Engineer: This site mixes exposed hydrophobic side chains with acidic and basic ones, so an antibody must cover the greasy patches without stranding a charge. The target is a nonstructural protein from unclassified Microviridae, possibly just one domain of it.

Target sequence: MKHAVFSVRDTCVGSFLLPMFFQNGAAAVRALGDAVNRPDKDNNFHQHPEHYQLYRVGDFDDETGMLESQVPEFLVDCQSLVR

Starting Fv, heavy chain (HC) and light chain (LC): VH: QVQLVESGGGLVKPGGSLRLSCAASGFSFRKHWMNWVRQAPGKGLEWVGRINTKMFNYTTDHAAPVKGRFAISRDDSENTLYLQMNSLKTEDTAVYYCTTAIFQLIEGGYTFSMVWGQGTMVTVSS VL: DIQMTQSPSSLSASVGDRVTITCRAGQSVNDDLNWYQQKPGKAPKLLIYAADDHASGVPSRFSGSGSGTDFTLTISSLQREDFATYYCQQLYSLWSFGGGTKVEIK

Predicted structure:
């Protein structure tokens, strides 16, 4: 079975954070939205949502152990997830 | 309001060329992959191709039947997507849609949406 | 290209009927599957995304199920406004659509 791989891009640095696994894009957006709206002064997604973007970056095959990359596909800005 | 509007369709002879436009508004056009999808009269939906963003060098992918004949481009300053169609064939006769996927915040959560234009008709006939 | 096989190609049904439409992918597309409704002269309207999630404003009588290669759209009690053509679409890789299912009034 293949698992979707996502990463958040920090637009101030121009780099992607460590990748994460979710069932699909909707699950990733939901999890990131919850993180964006957690009111914690150490939470950069909450403090600076305009700096972060969610992308799908590949797949992981749990039968072969292969990571497969794709050209990153933009899903959403963290700013758009602010409640 | 999120909107896509296609234009540039019309009648053209086989072997001819035509350029379609898709005007986008209400979302961050420059950040999204953009797609073309067509539908021949009385037939199903067929993906034509897509174009990535400036960050990824505007790379494109095309469906096999149009590869080498169609070219996708975009102008991010004008929020406009283009489809250049060359060497047109009668089987290219279709309504052409531009479309993209977006995620939106709605009451009670986040939702996935597909934005579609209303389409523009291209007729290729002698 | 991932081929999407949709069945049936058409069906006739009465208001109140339960309708089931299936879509099979030639290889796993995980949950990256949309269902659309399309009426003549109109753009497709998204009903279901991620195999089983409702798009905004879609009535609860529409439901999606499945993952991997086999997917189902169910209309639990067909209404007069549901007579349309339905398409599945995979978004796992380069997009592809099923051939469509025309739902007609009996």
């Amino acid at each position: 079975m293949k698992h979707a791989v996502f990463s958040v891009r920090d637009t101030c640095v121009g780099s992607f954070l460590l990748p994460m696994f979710f069932q699909n894009g909707a699950a990733a957006v939901r999890a990131l939205g919850d993180a964006v709206n957690r009111p914690d002064k150490d939470n950069n997604f909450h403090q600076h949502p305009e700096h972060y973007q969610l992308y799908r970056v590949g797949d992981f095959d749990d039968e072969t152990g292969m990571l497969e990359s794709q050209v990153p596909e933009f899903l959403v800005d963290c700013q758009s997830l602010v409640r | 309001q999120v909107q896509l509007v296609e234009s540039g369709g019309g009648l053209v002879k086989p072997g001819g060329s035509l350029r379609l436009s898709c005007a986008a508004s209400g979302f961050s056009f420059r950040k999204h992959w953009m797609n073309w999808v067509r539908q021949a009269p009385g037939k199903g939906l067929e993906w034509v191709g897509r174009i990535n963003t400036k960050m990824f060098n505007y790379t494109t992918d095309h469906a096999a039947p149009v590869k080498g004949r169609f070219a996708i481009s975009r102008d991010d300053s004008e929020n406009t997507l283009y489809l250049q169609m060359n060497s047109l064939k009668t089987e290219d006769t279709a309504v052409y849609y531009c479309t993209t996927a977006i995620f939106q915040l709605i009451e009670g959560g986040y939702t996935f949406s597909m934005v579609w234009g209303q389409g523009t008709m291209v007729t290729v006939s002698s | 290209d991932i081929q999407m096989t949709q069945s049936p190609s058409s069906l006739s049904a009465s208001v109140g009927d339960r309708v089931t439409i299936t879509c099979r992918a030639g290889q796993s597309v995980n949950d990256d599957l949309n269902w659309y409704q399309q009426k003549p002269g109109k753009a497709p309207k998204l009903l279901i995304y991620a195999a089983d999630d409702h798009a905004s404003g879609v009535p609860s009588r529409f439901s999606g199920s499945g993952s991997g290669t086999d997917f189902t759209l169910t209309i639990s009690s067909l209404q007069r406004e549901d007579f349309a053509t339905y398409y599945c679409q995979q978004l796992y890789s380069l997009w592809s659509f099923g051939g469509g299912t025309k739902v007609e009034i009996k």

Analyst: Every structure and binding effect here is a model's prediction, not an experimental finding. Numbering runs sequentially along each chain, and each variant is built on and compared with the incumbent, the best design so far.

Engineer: Does threonine in place of LC Asp31 hurt or help binding?

Analyst: It helps, by prediction, and becomes the incumbent. In CDR-L1, aspartate hydrogen-bonds to target Gln23 and packs against it and Asn24. Threonine still rests on Gln23 but hydrogen-bonds to Asn24. A neutral hydroxyl may be cheaper to bury than a carboxylate beside these uncharged amides.

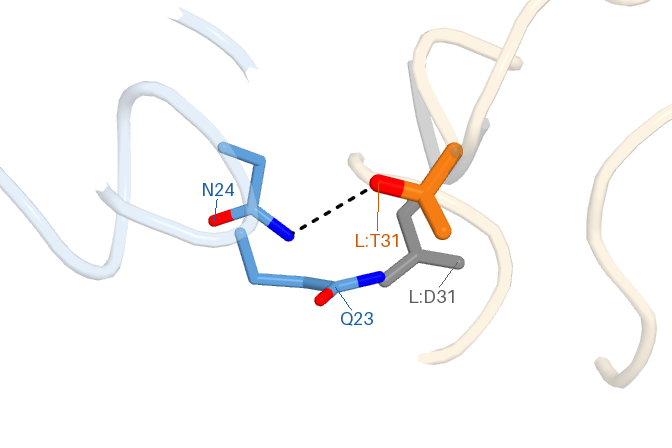
Threonine in place of LC Asp31 near target Gln23 and Asn24, with the old side chain gray, the new one orange and target residues blue. In every panel, a dashed line is a polar contact in that particular model; only those that persist from model to model count as bonds in the text.

Engineer: With arginine in place of HC Ser28 and glycine in place of LC Asp32, is the variant a poorer binder?

Analyst: Yes, a far poorer one in the prediction, with no reliable docked structure. Ser28 has no steady contact, whereas Asp32 forms a salt bridge with target Arg56. Losing that bridge is a plausible cause, but the mutations aren't separated.

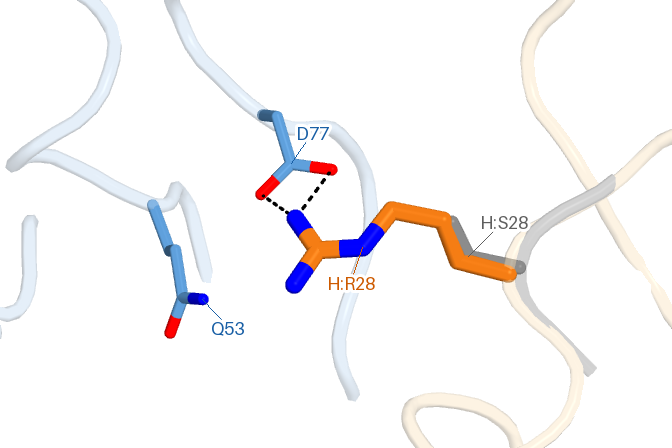
Arginine in place of HC Ser28, with target Gln53 and Asp77.

Engineer: Do arginine in place of HC Trp33 and leucine in place of HC Met55 weaken or strengthen binding?

Analyst: They strengthen predicted binding, and both carry forward. In CDR-H1, tryptophan lies against target Val71 and Glu73; arginine adds a salt bridge to Glu73 and a hydrogen bond to the Val71 backbone. In CDR-H2, leucine keeps methionine's contact with target Arg9 but not Phe16, while HC Asn52 now meets Val71. Charge pairing may explain the gain, though neither mutation earns sole credit.

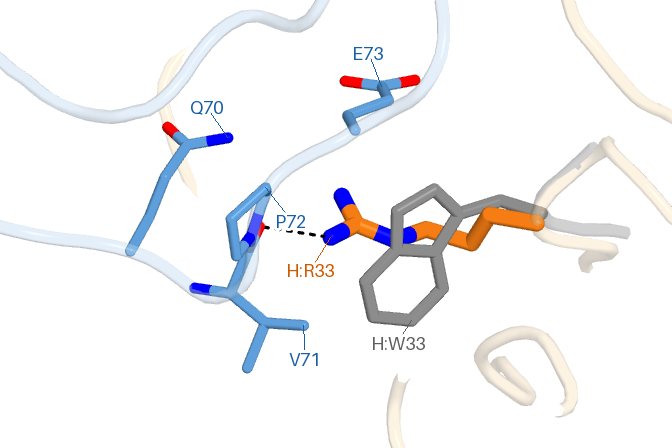
Arginine in place of HC Trp33, with target Gln70, Val71, Pro72 and Glu73.

Engineer: With glycine in place of HC Phe56, does the variant bind less or more avidly?

Analyst: Much less avidly, the model predicts. This CDR-H2 ring covers target Tyr55, Val71 and Pro72, while glycine only grazes Val71. HC Leu55 trades target Arg9 for Pro72, and other packing falls away. The ring seems to anchor this hydrophobic patch.

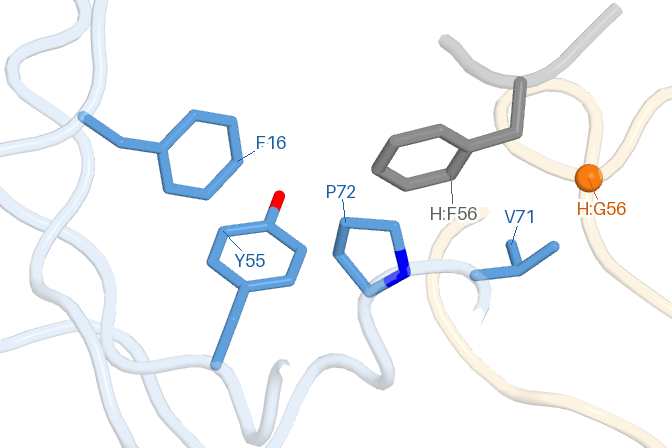
Glycine in place of HC Phe56, with target Phe16, Tyr55, Val71 and Pro72.

Engineer: If the binder carried tyrosine in place of HC Phe56 and arginine in place of HC Tyr110, would binding get stronger?

Analyst: No, it is expected to weaken sharply. The new tyrosine keeps target Val71 and Pro72 but loses Tyr55. In CDR-H3, Tyr110 packs against target Val29, Gly33 and Leu81 and hydrogen-bonds to the Leu81 backbone; arginine holds nothing steadily. HC Phe103 also loses some packing. Either mutation could be responsible.

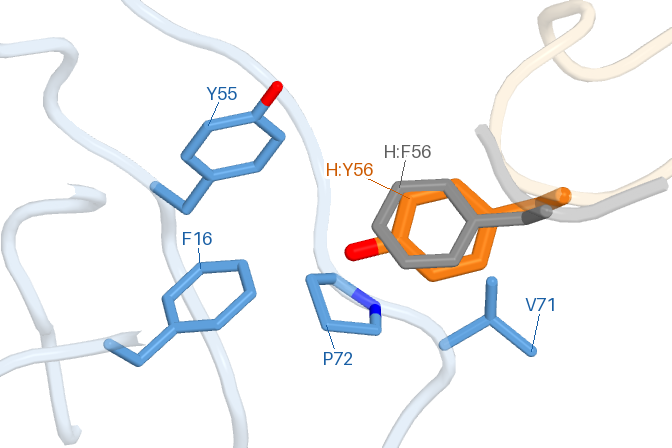
Tyrosine in place of HC Phe56, with target Phe16, Tyr55, Val71 and Pro72.

Engineer: Would tryptophan in place of HC Phe103 be a gain or a loss?

Analyst: A predicted gain, giving a new incumbent. Both rings reach from CDR-H3 to target Gly25, Ala26 and Val29 on a helix and Leu75 and Val76 on a strand. With the partners unchanged, the larger indole presumably fills this nonpolar surface more fully.

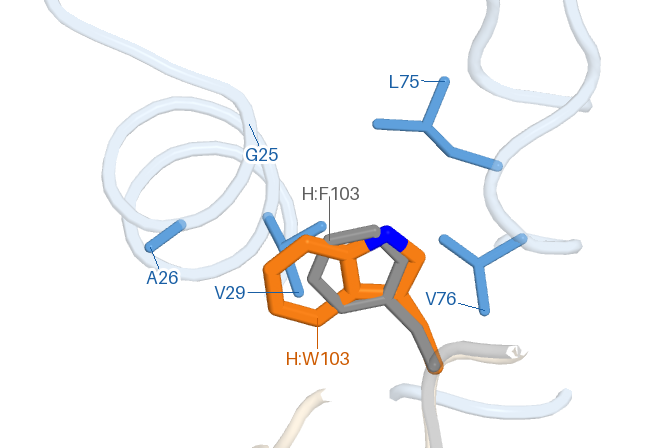
Tryptophan in place of HC Phe103, with target Gly25, Ala26, Val29, Leu75 and Val76.

Engineer: Do isoleucine in place of HC His32 and tryptophan in place of HC Asn52 hurt or help?

Analyst: They hurt badly in the model, which no longer places the antibody with confidence. Beforehand, His32 in CDR-H1 packs against target Phe74, and Asn52 in CDR-H2 brushes Val71. Lost ring packing or crowding by tryptophan could each contribute.

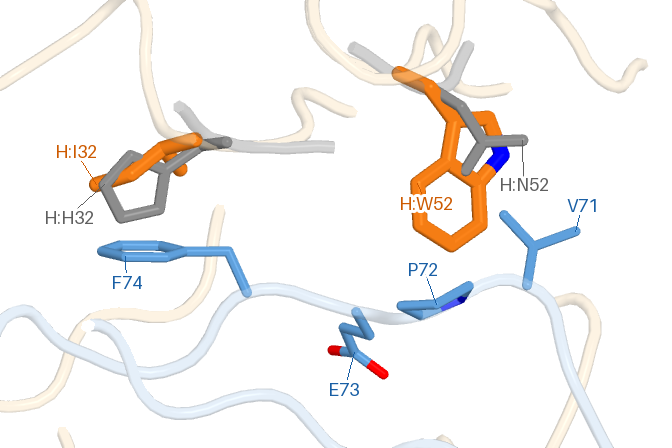
Tryptophan in place of HC Asn52 and isoleucine in place of HC His32, with target Val71, Pro72, Glu73 and Phe74.

Engineer: Is the variant with leucine in place of LC His54 a poorer binder?

Analyst: No, it is predicted to be about equivalent, so the incumbent stays. Neither side chain at this CDR-L2 position steadily touches the target, which probably explains the indifference.

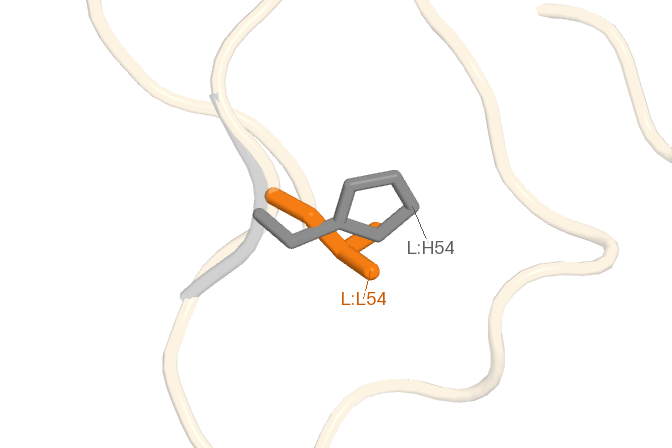
Leucine in place of LC His54, with no target residue close enough to draw.

Engineer: Does tyrosine in place of HC His32 weaken or strengthen binding?

Analyst: It weakens computed binding greatly. Tyrosine packs against target Phe74 as histidine does, and HC Tyr110 even gains contact with target Arg30, so the contacts don't explain the drop. Histidine's particular shape or polarity may matter.

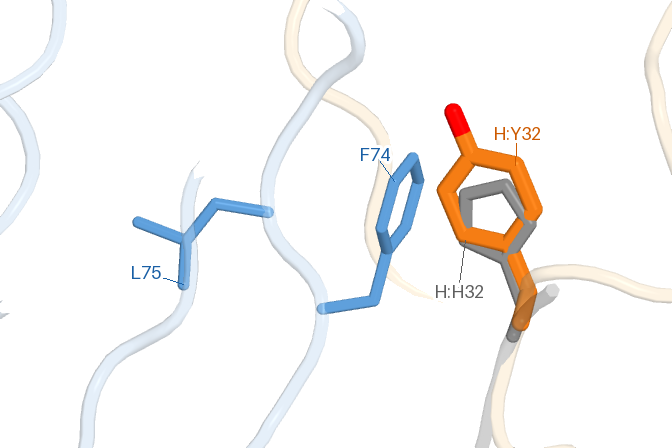
Tyrosine in place of HC His32, with target Phe74 and Leu75.

Engineer: With glutamate in place of HC Asn52, is binding less or more avid?

Analyst: About equally avid, as modelled, and the mutation isn't kept. Glutamate rests more fully on target Val71 than asparagine does, but its charge finds no target partner, perhaps offsetting the extra packing.

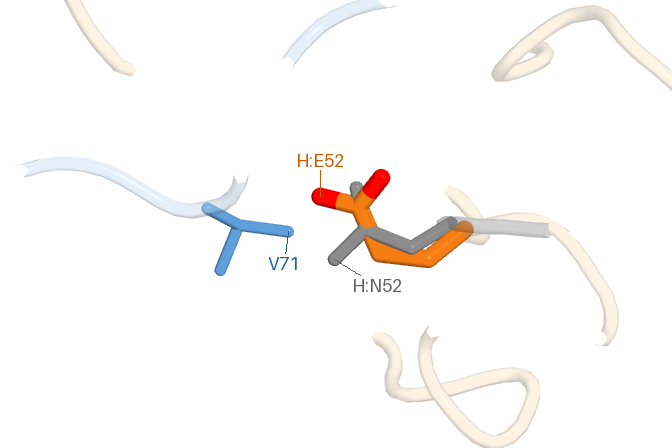
Glutamate in place of HC Asn52, with target Val71.

Engineer: With phenylalanine in place of HC Leu55 and valine in place of HC Leu105, would binding get stronger?

Analyst: No, the prediction is much weaker binding. Phenylalanine keeps target Arg9 and adds Phe16. In CDR-H3, Leu105 lies against target Arg83, while the shorter valine loses it and only skims Ser80 and Leu81. That lost reach may cost, but the added ring could too.

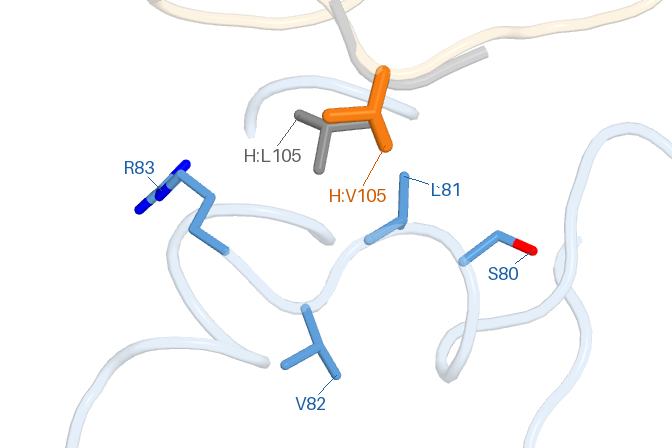
Valine in place of HC Leu105, with target Ser80, Leu81, Val82 and Arg83.

Engineer: Would serine in place of HC Ala101 and leucine in place of HC Phe112 be a gain or a loss?

Analyst: A computed gain, and the pair joins the incumbent. Neither original CDR-H3 residue steadily contacts the target; afterwards, serine just brushes target Glu73 and leucine still makes no steady contact. The contacts explain little, though an effect on loop shape is conceivable.

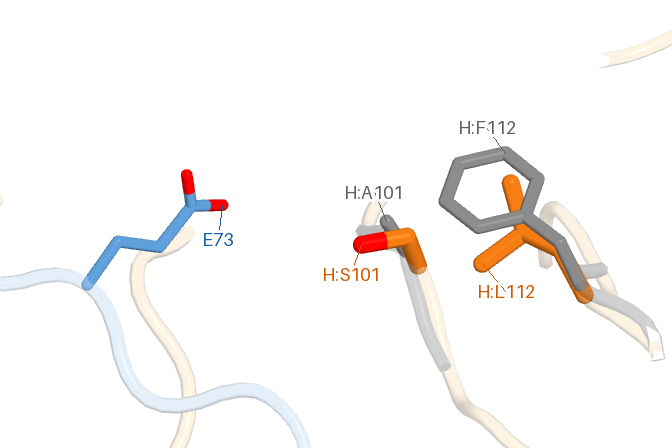
Serine in place of HC Ala101 and leucine in place of HC Phe112, with target Glu73.

Engineer: Does leucine in place of LC Tyr92 hurt or help?

Analyst: Neither, by prediction, so tyrosine stays. From CDR-L3 it packs against target Lys2 and Asp59, hydrogen-bonds to Asp59 and makes a backbone hydrogen bond with Arg56. Leucine only grazes Arg56 and Asp59, and HC Arg33 loses its bond to target Val71. These interactions apparently add little net benefit.

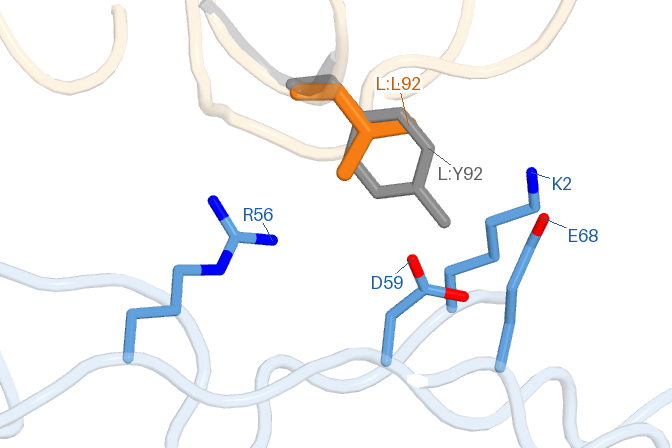
Leucine in place of LC Tyr92, with target Lys2, Arg56, Asp59 and Glu68.

Engineer: With phenylalanine in place of HC Leu105 and tryptophan in place of LC Asn30, is the variant a poorer binder?

Analyst: Yes, far poorer in the model. Phenylalanine retains the contact with target Arg83. In CDR-L1, asparagine packs against target Lys2 and hydrogen-bonds to its backbone; tryptophan loses that bond and lies against Met1 and Lys2. LC Tyr92 also loses its bond with target Arg56. Bulk at either position could be the trouble.

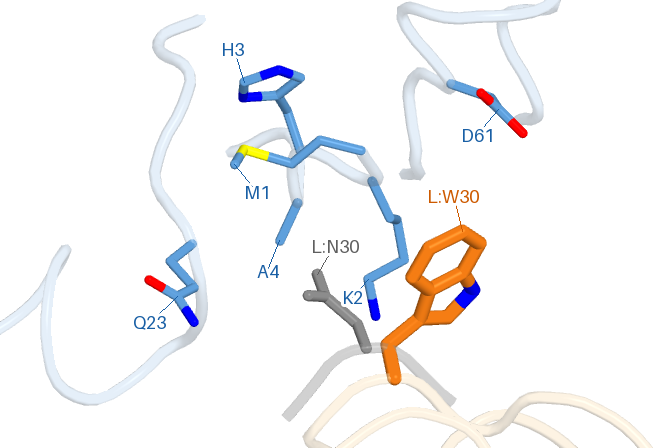
Tryptophan in place of LC Asn30, with target Met1, Lys2, His3, Ala4, Gln23 and Asp61.

Engineer: Does serine in place of LC Asn30 weaken or strengthen binding?

Analyst: Neither; predicted binding is steady, and the incumbent stands. Serine gives up the backbone hydrogen bond and only skims target Lys2 and Gln23. Losing that bond alone therefore seems unlikely to explain the tryptophan variant's result.

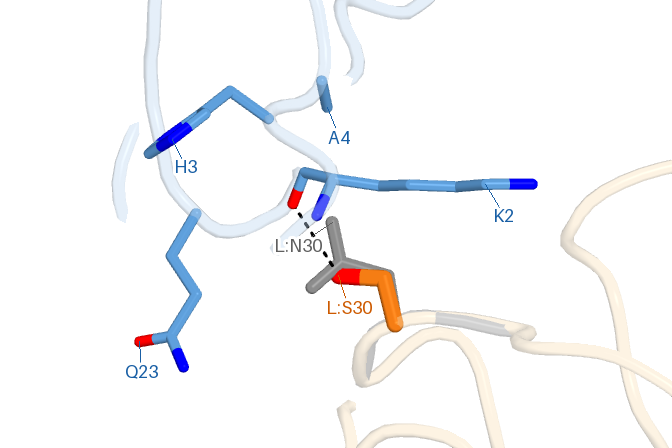
Serine in place of LC Asn30, with target Lys2, His3, Ala4 and Gln23.

Engineer: With valine in place of LC Tyr92, is binding less or more avid?

Analyst: About equally avid in the prediction, leaving the incumbent unchanged. Like leucine, valine sheds tyrosine's hydrogen bonds and makes only glancing contact with target Arg56 and Asp59. HC Arg33 again loses its bond to target Val71. The ring looks dispensable here.

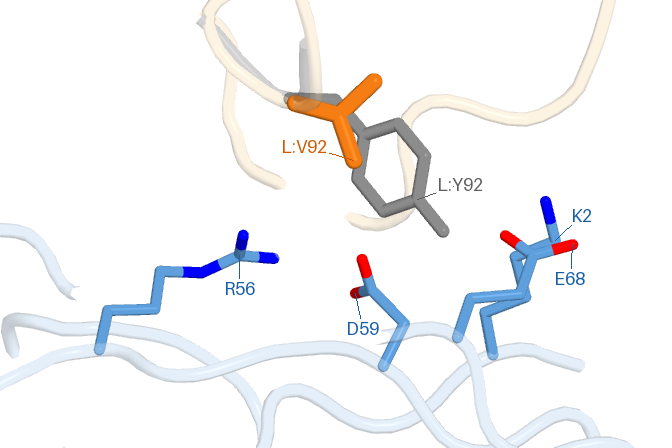
Valine in place of LC Tyr92, with target Lys2, Arg56, Asp59 and Glu68.

Engineer: If the binder carried histidine in place of HC Lys31 and tryptophan in place of HC Tyr110, would binding get stronger?

Analyst: No, it is expected to weaken greatly. In CDR-H1, histidine keeps target Phe74 but exchanges lysine's salt bridge with Asp77 for a hydrogen bond to Gln53. Tryptophan packs against target Val29, Val76, Ser80 and Leu81, but lacks tyrosine's hydrogen bonds to Asn37, Arg83 and the Leu81 backbone. HC Leu105 also loses target Arg83. New hydrogen bonds elsewhere apparently don't compensate, and the blame can't be divided.

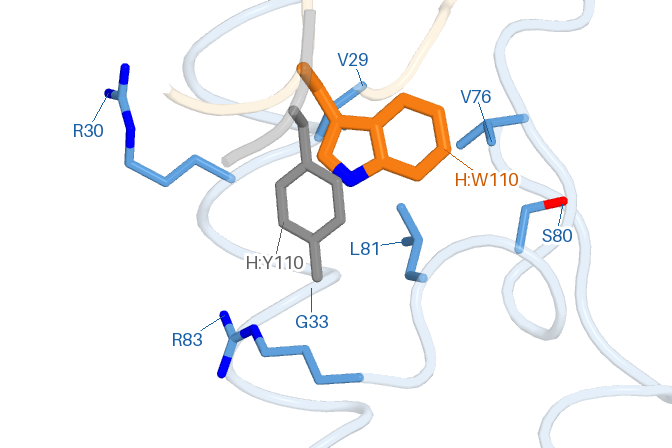
Tryptophan in place of HC Tyr110, with target Val29, Arg30, Gly33, Val76, Ser80, Leu81 and Arg83.

Engineer: Which design comes out best overall?

Analyst: The incumbent carrying LC Thr31 and HC Arg33, Leu55, Ser101, Trp103 and Leu112. It is predicted to bind far better than the start, with a confidently modelled interface.

Final sequences: VH: QVQLVESGGGLVKPGGSLRLSCAASGFSFRKHRMNWVRQAPGKGLEWVGRINTKLFNYTTDHAAPVKGRFAISRDDSENTLYLQMNSLKTEDTAVYYCTTSIWQLIEGGYTLSMVWGQGTMVTVSS VL: DIQMTQSPSSLSASVGDRVTITCRAGQSVNTDLNWYQQKPGKAPKLLIYAADDHASGVPSRFSGSGSGTDFTLTISSLQREDFATYYCQQLYSLWSFGGGTKVEIK

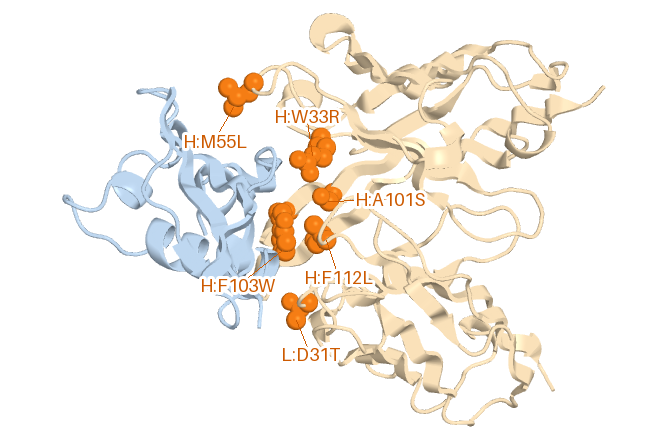
The whole final complex, with the target pale blue, the binder pale orange and side chains that differ from the start as orange spheres.

Engineer: So what does this target want from a binder?

Analyst: The predictions favor aromatic cover on its hydrophobic patches: HC Phe56 over target Tyr55, Val71 and Pro72, and HC Trp103 across Gly25, Ala26, Val29, Leu75 and Val76. They also favor HC His32 against target Phe74 and a neutral LC Thr31 beside target Gln23 and Asn24.

The favored design pairs charges too: HC Arg33 with target Glu73, HC Lys31 with target Asp77, LC Asp32 with target Arg56, and LC Asp53 with target Arg30. HC Tyr110 supplies both packing and hydrogen bonds, and HC Leu105 reaches target Arg83. None of these is tested in isolation, so the case for them is less certain, as it is for HC Leu55, Ser101 and Leu112.

LC positions 30, 54 and 92 and HC position 52 tolerate some substitution. The predictions argue against stripping the ring from HC position 56 or putting tyrosine at HC position 32 and, more tentatively, against breaking the salt bridges, replacing HC Tyr110 or Leu105, or putting tryptophan at HC position 52 or LC position 30.